# Fitting a minibinder to the dehydrogenase YdfG

An arginine stands in a loop of the target, close to a cluster of aromatic side chains. The target is YdfG, an NADP-dependent 3-hydroxy acid dehydrogenase from Actinomycetota, and its partner here is an 89-residue minibinder. Nothing has been measured: every structure and every effect on binding is a computed prediction.

Target sequence: MSAAADDTCATSEPPRPPRTDPPVVLLTGATRGTGRAVAEGLHAAGWRVHALSRTPVRLPWLHEVACDLRYPEQVGPAVDRVASAAGGLDAVVTGGVVRAFGDVAALPLDDWREAVDVNLTSVLALVQSALPHLRRGGGRIVLMGSHAGSRFFEGGAAYCMTKASLKALAEVLLLEERVHGVRTTLLSPGAIANLPGDDSPTKMATSSVAQAVRWTLEAPDDTVVGELELRPARLPAHQAVSGLDRLQAV

Starting binder: GLSPAAREAERRLRAVLRANAGDSFLPDEVDAENILALVRIQARSGELAEIADTLEMMGFSSTPEDIAVLEAYLRANAPGVEVSGYYDR

Predicted complex (target, then binder):
């Protein structure tokens, strides 16, 4: 009776589809430590939590798709499976990382390629595959950075360069995707108490980092969190000196 | 080879590093070996304090127990590394 009459194109543009309900987030690096705390915090907040895992954790509430980030070509099909199974995708959080170290002069190219593939290429592949889904409801991207992306050290070229590159990615995404309603944050934490039972007063709890991720994902639609740097509230007695500052200290 | 003390210090450091591998995509033992390689690089020209700072950026615990493990490793496996500066406050 009324259904045919309601199909008029009275507005100039169709509305965006609503976000999923409950909202869907896809994580990488969600099996342990900080990434696990992020997954748990979002689950407790009512999110449907999906993860790309090389080795499944097999938690009843965590929906895992097998994916080895060392092979970025696996990422697109894995993201499509998540979005299909969940009926959409509202956020991604990229926490998967490989730490590879060596002097620039001697760093094996295979170690370099692995770090680039996991820390950068797979992140790009994940974003590329997620964007069509995120654009539908104005979704969110959190790129998990590191203080090593701005404070550099001997042996750190592969790790530092890949983490530093995420700032450029975040800024380019913000410029390109804001018109589609997609919001990107670079989140860069300092020292985190990843060990069970670590209650060091000079480290952040994993739950504090998880809370920051949640706040970012749940920010009002009129707000973009561009960069978020987290530091322990209490600093160690010995203050870190890194990068070129060490060359100027004496 | 390594002396029994050097092997034990290295084993203990690996255990601490493995426990800090919570955000790595690699198996814990592989990630711990990568971080241990970084410690060896840093030990050629650094001090305990500088190595500890670098490791804190990777999530290495700065509890007195974990720092003692790192110090024991450096004393046994990198005897040229200065350790006294860490304890100055």
């Amino acid at each position: 009776m009324s259904a045919a009459a309601d199909d008029t194109c009275a507005t100039s543009e169709p509305p965006r589809p609503p976000r999923t309900d409950p909202p869907v987030v896809l994580l990488t690096g969600a099996t342990r430590g900080t990434g696990r705390a992020v997954a748990e915090g979002l689950h407790a907040a009512g999110w449907r939590v999906h993860a790309l895992s090389r080795t499944p954790v097999r938690l009843p509430w965590l929906h895992e798709v097998a994916c080895d980030l060392r092979y970025p070509e696996q990422v697109g099909p894995a993201v499509d499976r998540v979005a299909s199974a969940a009926g959409g995708l509202d956020a991604v959080v990229t926490g998967g990382v490989v730490r590879a170290f060596g002097d620039v002069a001697a760093l094996p190219l295979d170690d370099w390629r692995e770090a680039v593939d996991v820390n950068l290429t797979s992140v790009l592949a994940l974003v590329q595959s997620a964007l069509p889904h995120l654009r539908r409801g104005g979704g969110r991207i959190v790129l998990m950075g590191s203080h090593a992306g701005s404070r550099f050290f001997e042996g750190g070229a592969a790790y530092c360069m890949t983490k530093a590159s995420l700032k450029a990615l975040a800024e380019v995404l913000l410029l390109e995707e804001r018109v589609h309603g997609v919001r990107t944050t670079l989140l860069s934490p300092g020292a985190i108490a990843n060990l069970p039972g670590d209650d060091s007063p000079t480290k952040m709890a994993t739950s504090s980092v998880a809370q920051a991720v949640r706040w970012t994902l749940e920010a009002p639609d009129d707000t973009v969190v561009g960069e978020l740097e987290l530091r322990p509230a209490r600093l160690p007695a010995h203050q870190a000196v890194s990068g070129l500052d060490r060359l100027q200290a004496v | 080879g390594l002396s029994p003390a050097a092997r034990e210090a290295e084993r203990r450091l690996r255990a601490v590093l493995r426990a800090n591998a919570g955000d790595s995509f690699l198996p814990d033992e592989v990630d711990a070996e990568n971080i241990l390689a970084l410690v060896r690089i840093q030990a050629r020209s650094g001090e305990l304090a500088e190595i500890a700072d670098t490791l804190e950026m990777m999530g290495f615990s700065s509890t007195p127990e974990d720092i003692a493990v790192l110090e024991a490793y450096l004393r046994a496996n990198a005897p040229g590394v200065e350790v006294s500066g860490y304890y100055d406050r």

Mutated residues always belong to the binder, and the residues they touch belong to the target.

## Trial 1

Loop residue Phe25 rests against Arg54, Asp68 and Leu69 and shares a backbone hydrogen bond with Val97; Ala37, in helix 2, has no lasting contact. Will the target be bound less tightly after Phe25 to Glu and Ala37 to Arg?

No, more tightly, by prediction, and both mutations are kept. Glu25 retains Leu69 and Val97, reaches Gly96 and Val118, and makes a backbone hydrogen bond to Arg54. Arg37 only brushes Phe101. An acid may suit the neighborhood of Arg54, though neither mutation is tested alone.

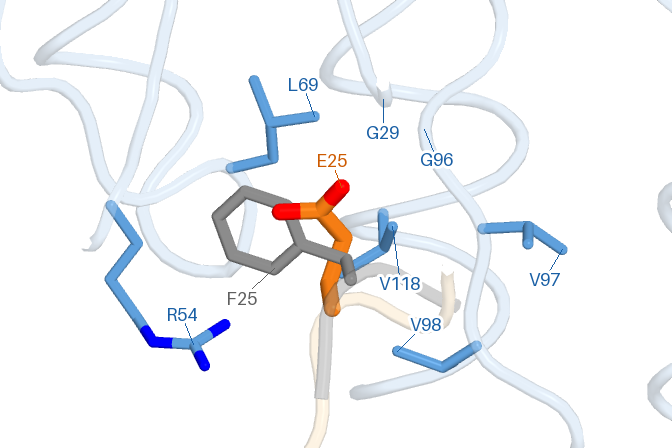
Phe25 to Glu near Arg54, Leu69 and Val97, with the old side chain gray, the new one orange and target residues blue. Throughout, dashed lines are the polar contacts of just the one model drawn; the text counts only contacts that most of the models share.

## Trial 2

Loop residue Leu26 touches Val98, and Asp28, in helix 2, forms a salt bridge with Arg32. What would you anticipate from Leu26 to Gln with Asp28 to Trp?

A decline in predicted binding. Gln26 keeps Val98 and adds a backbone bond to Arg32, while Trp28 lies against Arg32, Asn194 and Leu195. The new packing apparently fails to repay the lost charge pair.

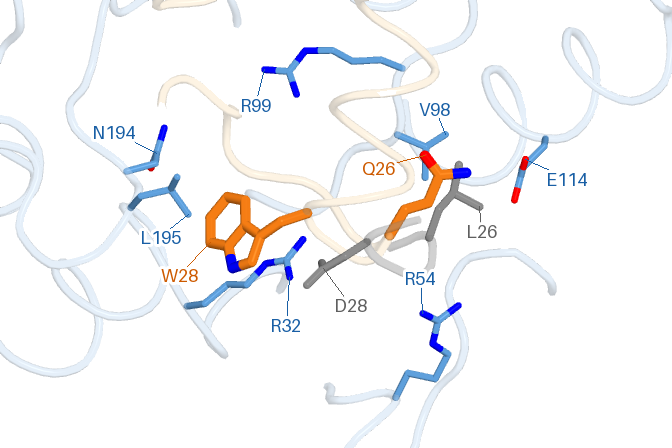
Leu26 to Gln and Asp28 to Trp, with Arg32, Val98 and Leu195.

## Trial 3

Loop residue Pro27 grazes Arg54, and Asp28 pairs with Arg32. True or false: would Pro27 to Gln with Asp28 to Glu favor binding over the best design so far?

False; the pair is predicted to disfavor it. Gln27 still grazes Arg54 and Glu28 keeps the salt bridge, so the contacts leave this unexplained.

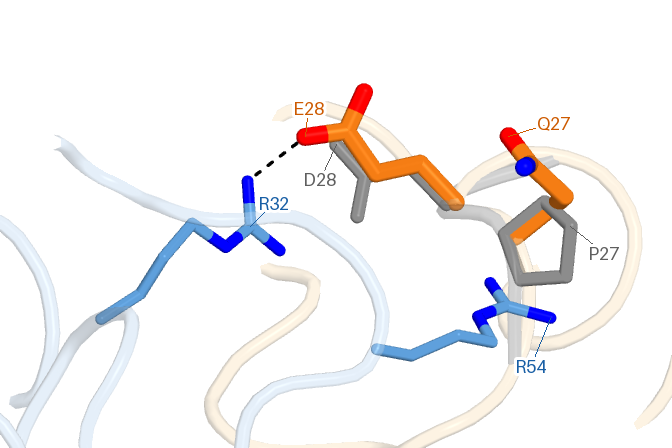
Pro27 to Gln and Asp28 to Glu, with Arg32 and Arg54.

## Trial 4

In helix 3, Glu56 skims Ala191, Thr202 and Pro236, while Met58 nestles among Phe101, Phe153 and Tyr159. What do Glu56 to Met and Met58 to Tyr do to affinity?

They lower predicted affinity. Met56 meets Lys203, and Tyr58 trades Phe153 for Arg99. The binder shifts, and its Gln42 loses a hydrogen bond to Glu154. Tyrosine may be too bulky for this pocket.

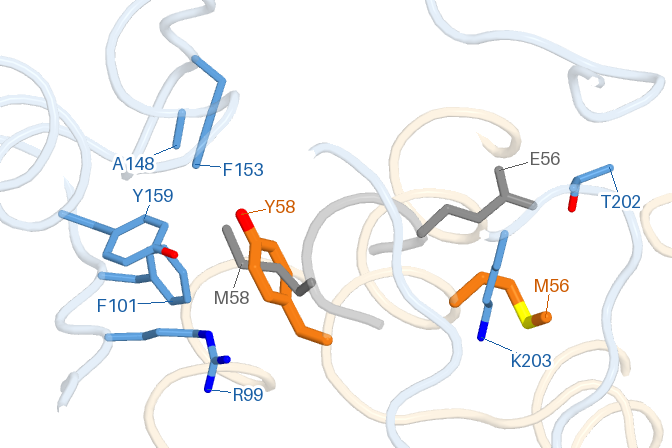
Met58 to Tyr and Glu56 to Met, with Phe101, Tyr159 and Lys203.

## Trial 5

In helix 2, Val30 has no stable partner, and Ile35 lightly touches Arg99 and Phe101. Will binding be looser after Val30 to Lys and Ile35 to Val?

No, it is modelled as tighter, and both carry forward. Lys30 forms a salt bridge with Asp111, while Val35 stays marginal. The charge pair is a plausible cause, although its effect is not isolated.

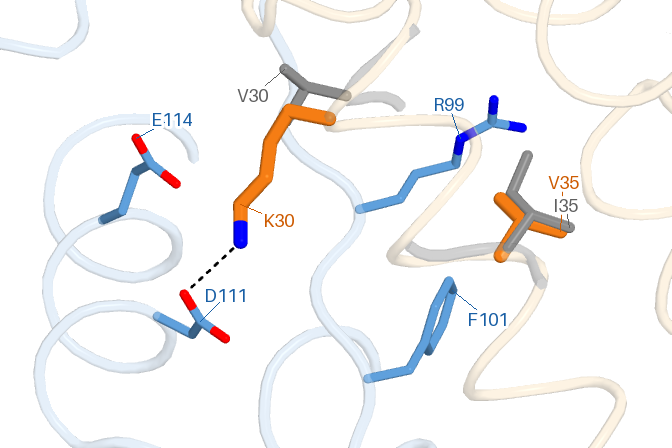
Val30 to Lys and Ile35 to Val, with Arg99, Phe101 and Asp111.

## Trial 6

Asp23, in helix 1, hovers near residues including Arg32 and Asn194. Met58 touches Phe101 and Tyr159, with a backbone bond to Arg99. If you tried Asp23 to Glu and Met58 to Ile, what would you expect?

A predicted improvement, so both are kept. Glu23 settles against Asn194, and Ile58 adds packing with Arg99 and Phe153. The longer acid may reach better, and a compact, branched hydrophobe may fit the aromatic pocket more snugly.

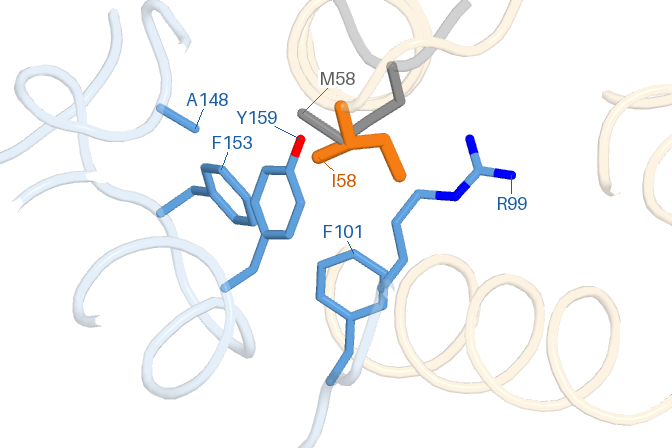
Met58 to Ile, with Arg99, Phe101, Phe153 and Tyr159.

## Trial 7

In helix 2, Asn34 hydrogen-bonds to the Arg99 backbone, and Leu38 sits against Phe101, Phe153 and Gly155. True or false: would Asn34 to Lys with Leu38 to Phe favor binding?

False; predicted binding is far worse. Lys34 keeps the hydrogen bond and pairs with Glu114, but the binder's Lys30 loses Asp111, and Phe38 loses Gly155. The ring may fit poorly, or the neighboring lysines may compete.

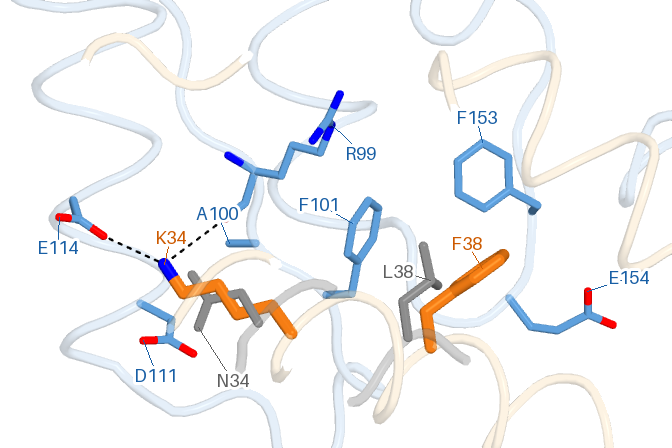
Leu38 to Phe and Asn34 to Lys, with Phe101, Glu114 and Phe153.

## Trial 8

Leu38 faces the two target phenylalanines, and loop residue Phe60 leans on Arg99. What do Leu38 to Val and Phe60 to Met do to affinity?

They lower it sharply in the prediction. No reliable bound arrangement emerges, so new contacts cannot be read. Valine may be too short here, though losing the ring at 60 could also matter.

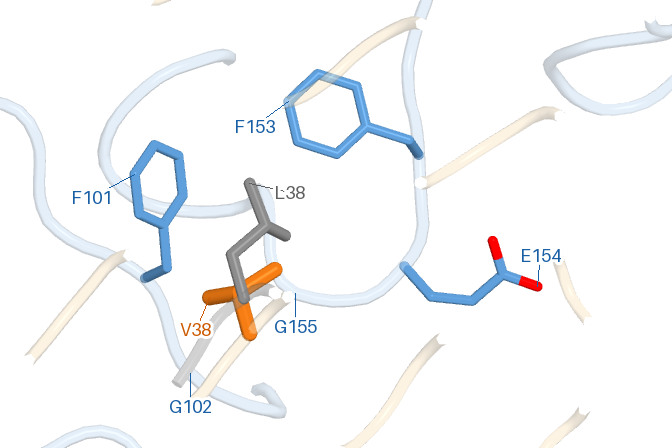
Leu38 to Val laid onto the earlier design's pose, with Phe101, Phe153 and Gly155.

## Trial 9

In helix 2, Ile41 covers Gly102, Asp103, Glu154 and Gly155, and Arg44 forms a salt bridge with Asp103. Will the target be held less tightly after Ile41 to Lys and Arg44 to Tyr?

Yes, much less tightly, as computed. Lys41 takes over the bridge to Asp103 but gives up the other three residues, and Tyr44 finds no steady partner. Moving the charge seems to cost valuable packing.

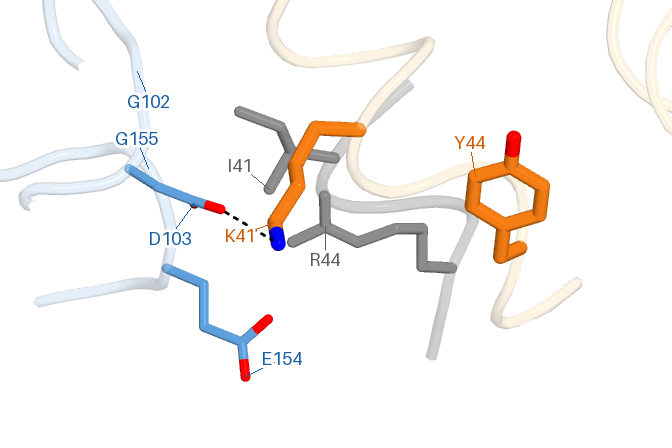
Ile41 to Lys and Arg44 to Tyr, with Gly102, Asp103, Glu154 and Gly155.

## Trial 10

Leu38 lies on the aromatic cluster; loop residue Ser61 touches Leu195 and hydrogen-bonds to Asp198 and Lys203. What would you anticipate from Leu38 to Pro with Ser61 to Thr?

A steep predicted decline, with the binder's placement left uncertain. Proline lacks the backbone hydrogen a helix needs and probably disrupts helix 2; the share due to Thr61 is unknown.

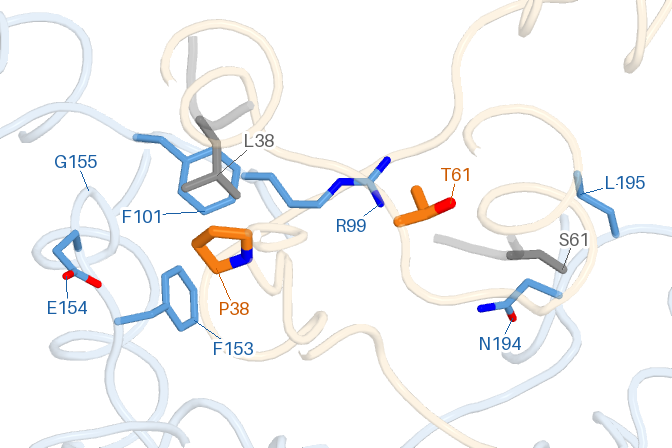
Leu38 to Pro and Ser61 to Thr laid onto the earlier design's pose, with Phe101, Phe153 and Leu195.

## Trial 11

Glu23 touches Asn194, and Ile58 fills the aromatic pocket. True or false: would Glu23 to His with Ile58 to Glu favor binding?

False; they are predicted to disfavor it strongly. His23 keeps Asn194. Glu58 hydrogen-bonds to His147 and Tyr159 but stops packing against Arg99, Phe101 and Phe153. Burying a charge likely costs more than those bonds return.

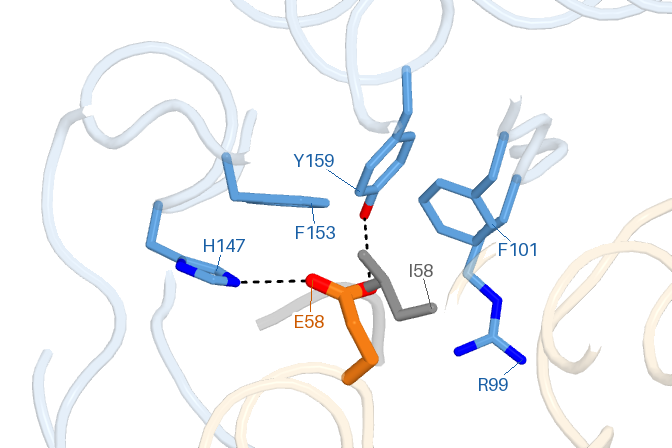
Ile58 to Glu, with Phe101, His147, Phe153 and Tyr159.

## Trial 12

Glu23 rests on Asn194, and Glu56 now lies against Ala191 and Lys203. What do Glu23 to Lys and Glu56 to Ser do to affinity?

They greatly lower computed affinity. Lys23 has no lasting contact, Ser56 hydrogen-bonds to Lys203 but loses its packing, and the binder shifts. Repulsion between Lys23 and nearby target arginines may contribute, as may the smaller side chain at 56.

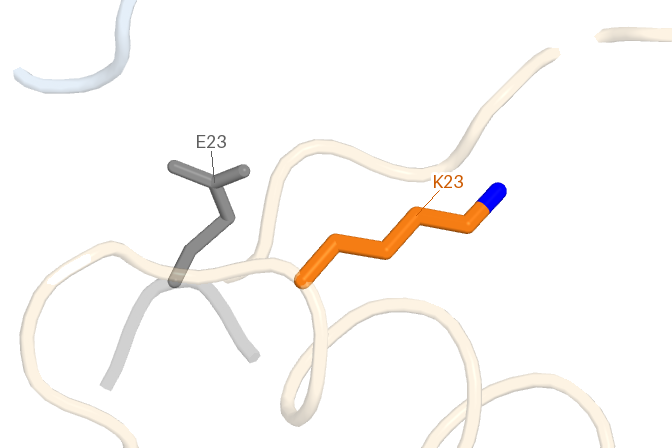
Glu23 to Lys, with the old binder laid onto the new pose and no target residue near enough to draw.

## Trial 13

Thr54, in helix 3, touches Phe153; Ala72, in helix 4, has no steady contact. Will the target be bound less tightly after Thr54 to Val and Ala72 to Arg?

No, about equally tightly by prediction, and neither is kept. Val54 still touches Phe153, and Arg72 remains unengaged. Valine's similar shape probably does the same job as threonine's.

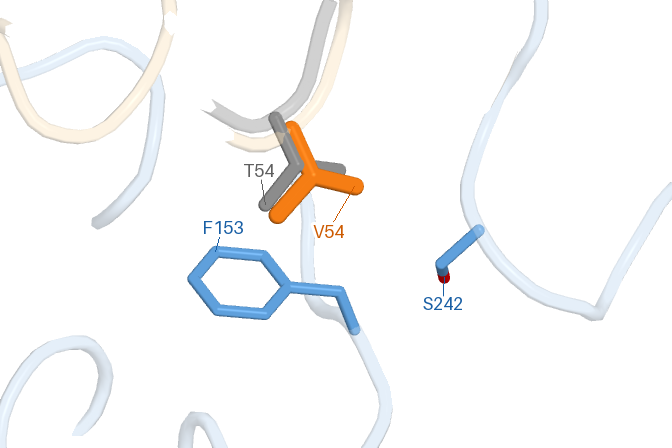
Thr54 to Val, with Phe153 and Ser242.

## Trial 14

Leu26 touches Val98 and Glu114, with a backbone bond to Arg54; loop residue Thr63 meets Asp198. If you tried Leu26 to Arg and Thr63 to Asn, what would follow?

A decline in modelled binding. Arg26 pairs with Glu114 and bonds to the Arg99 backbone, which the binder's Asn34 releases. The Arg54 bond disappears, and Asn63 loses Asp198. These losses seem to outweigh the new salt bridge.

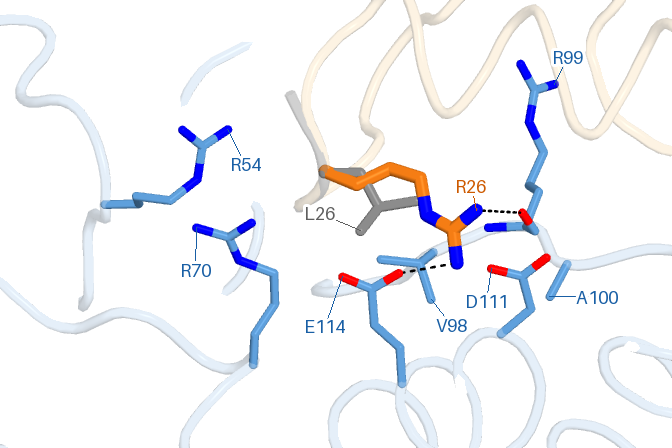
Leu26 to Arg, with Val98, Arg99 and Glu114.

## Trial 15

Glu23 contacts Asn194, while loop residue Ser45 grazes Glu154 and Arg246. True or false: would Glu23 to Asp with Ser45 to Thr favor binding?

False; predicted binding is essentially unaffected, and neither is adopted. Asp23 exchanges Asn194 for a hydrogen bond to the Gly35 backbone, perhaps an even trade, and Thr45 only brushes Glu154. This hints that Ile58 matters more in trial 6.

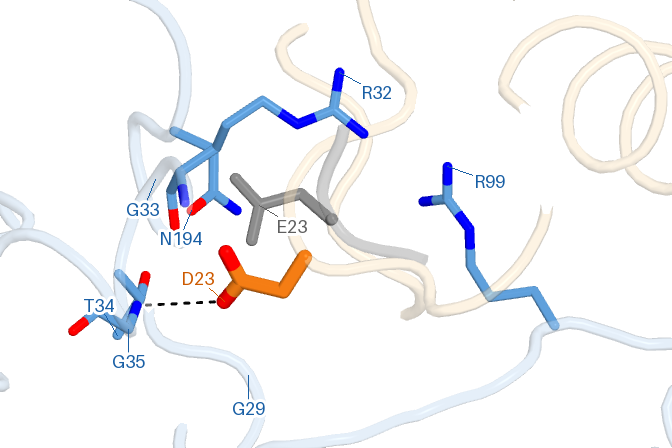
Glu23 to Asp, with Arg32, Gly35 and Asn194.

## Trial 16

With Glu23 on Asn194 and Glu56 on Ala191 and Lys203, what do Glu23 to Asp and Glu56 to Val do to affinity?

They leave predicted affinity about unchanged, so the best design so far stands. Asp23 again bonds to Gly35, and Val56 keeps both partners. Fit may therefore matter more than charge at 56.

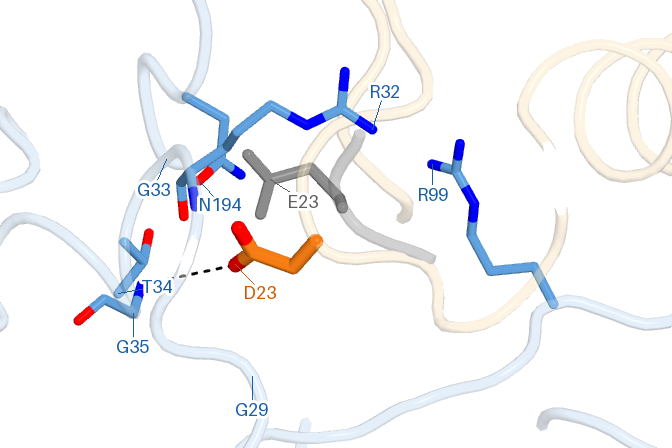
Glu23 to Asp, with Gly33, Thr34, Gly35 and Asn194.

## Trial 17

Asn20, in helix 1, touches Leu195 and makes a backbone bond to Arg99; loop residue Ser24 skims Arg54 and Val97 through Arg99. Will binding be looser after Asn20 to Val and Ser24 to Glu?

Yes, it is predicted to loosen. Val20 keeps only Leu195. Glu24 reaches Thr31 and makes a backbone bond to Arg54, while the binder's Glu25 loses its bonds to Arg54 and Val97. The loop may be pulled out of register.

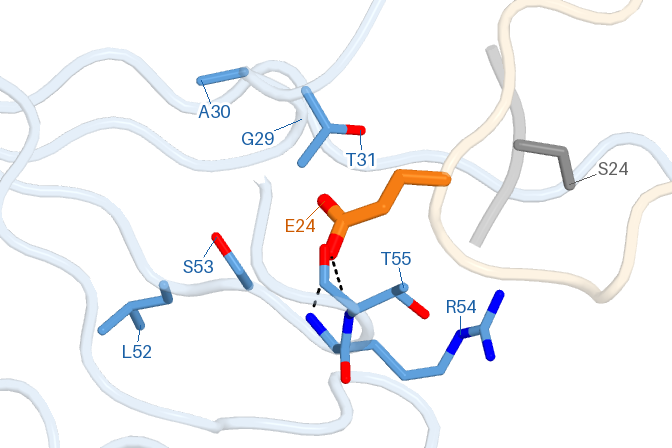
Ser24 to Glu, with Thr31, Ser53 and Arg54.

## What the predictions favor

The best design overall comes from trial 6 and is predicted to bind far better than the start. It carries Asp23 to Glu, Phe25 to Glu, Val30 to Lys, Ile35 to Val, Ala37 to Arg and Met58 to Ile.

Final binder: GLSPAAREAERRLRAVLRANAGESELPDEKDAENVLRLVRIQARSGELAEIADTLEMIGFSSTPEDIAVLEAYLRANAPGVEVSGYYDR

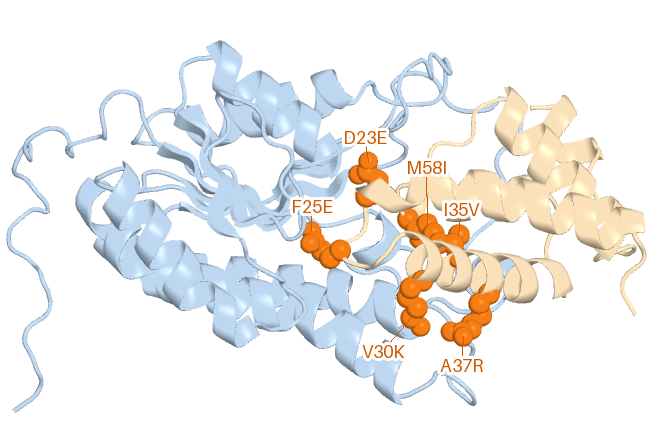
The final complex, with the target pale blue, the binder pale orange and side chains that differ from the start as orange spheres.

The predictions favor medium-sized hydrophobic side chains at the center: binder Leu38 and Ile58 against target Phe101 and Phe153, with Ile41 and Met57 of the binder alongside. Around them, binder Asp28 and Asp31 pair with target Arg32 and Arg99, binder Lys30 and Arg37 with Asp111, and binder Arg44 with Asp103. They also favor keeping the backbone bonds of binder Glu25 and Leu26, and either acid at 23. Positions 54 and 56 appear to tolerate valine.

Because the mutations come in pairs, individual warnings are inferences. The predictions argue against replacing leucine at binder position 38, a ring or charge at 58, lysine at 23 or 41, and new salt bridges that displace existing packing or hydrogen bonds.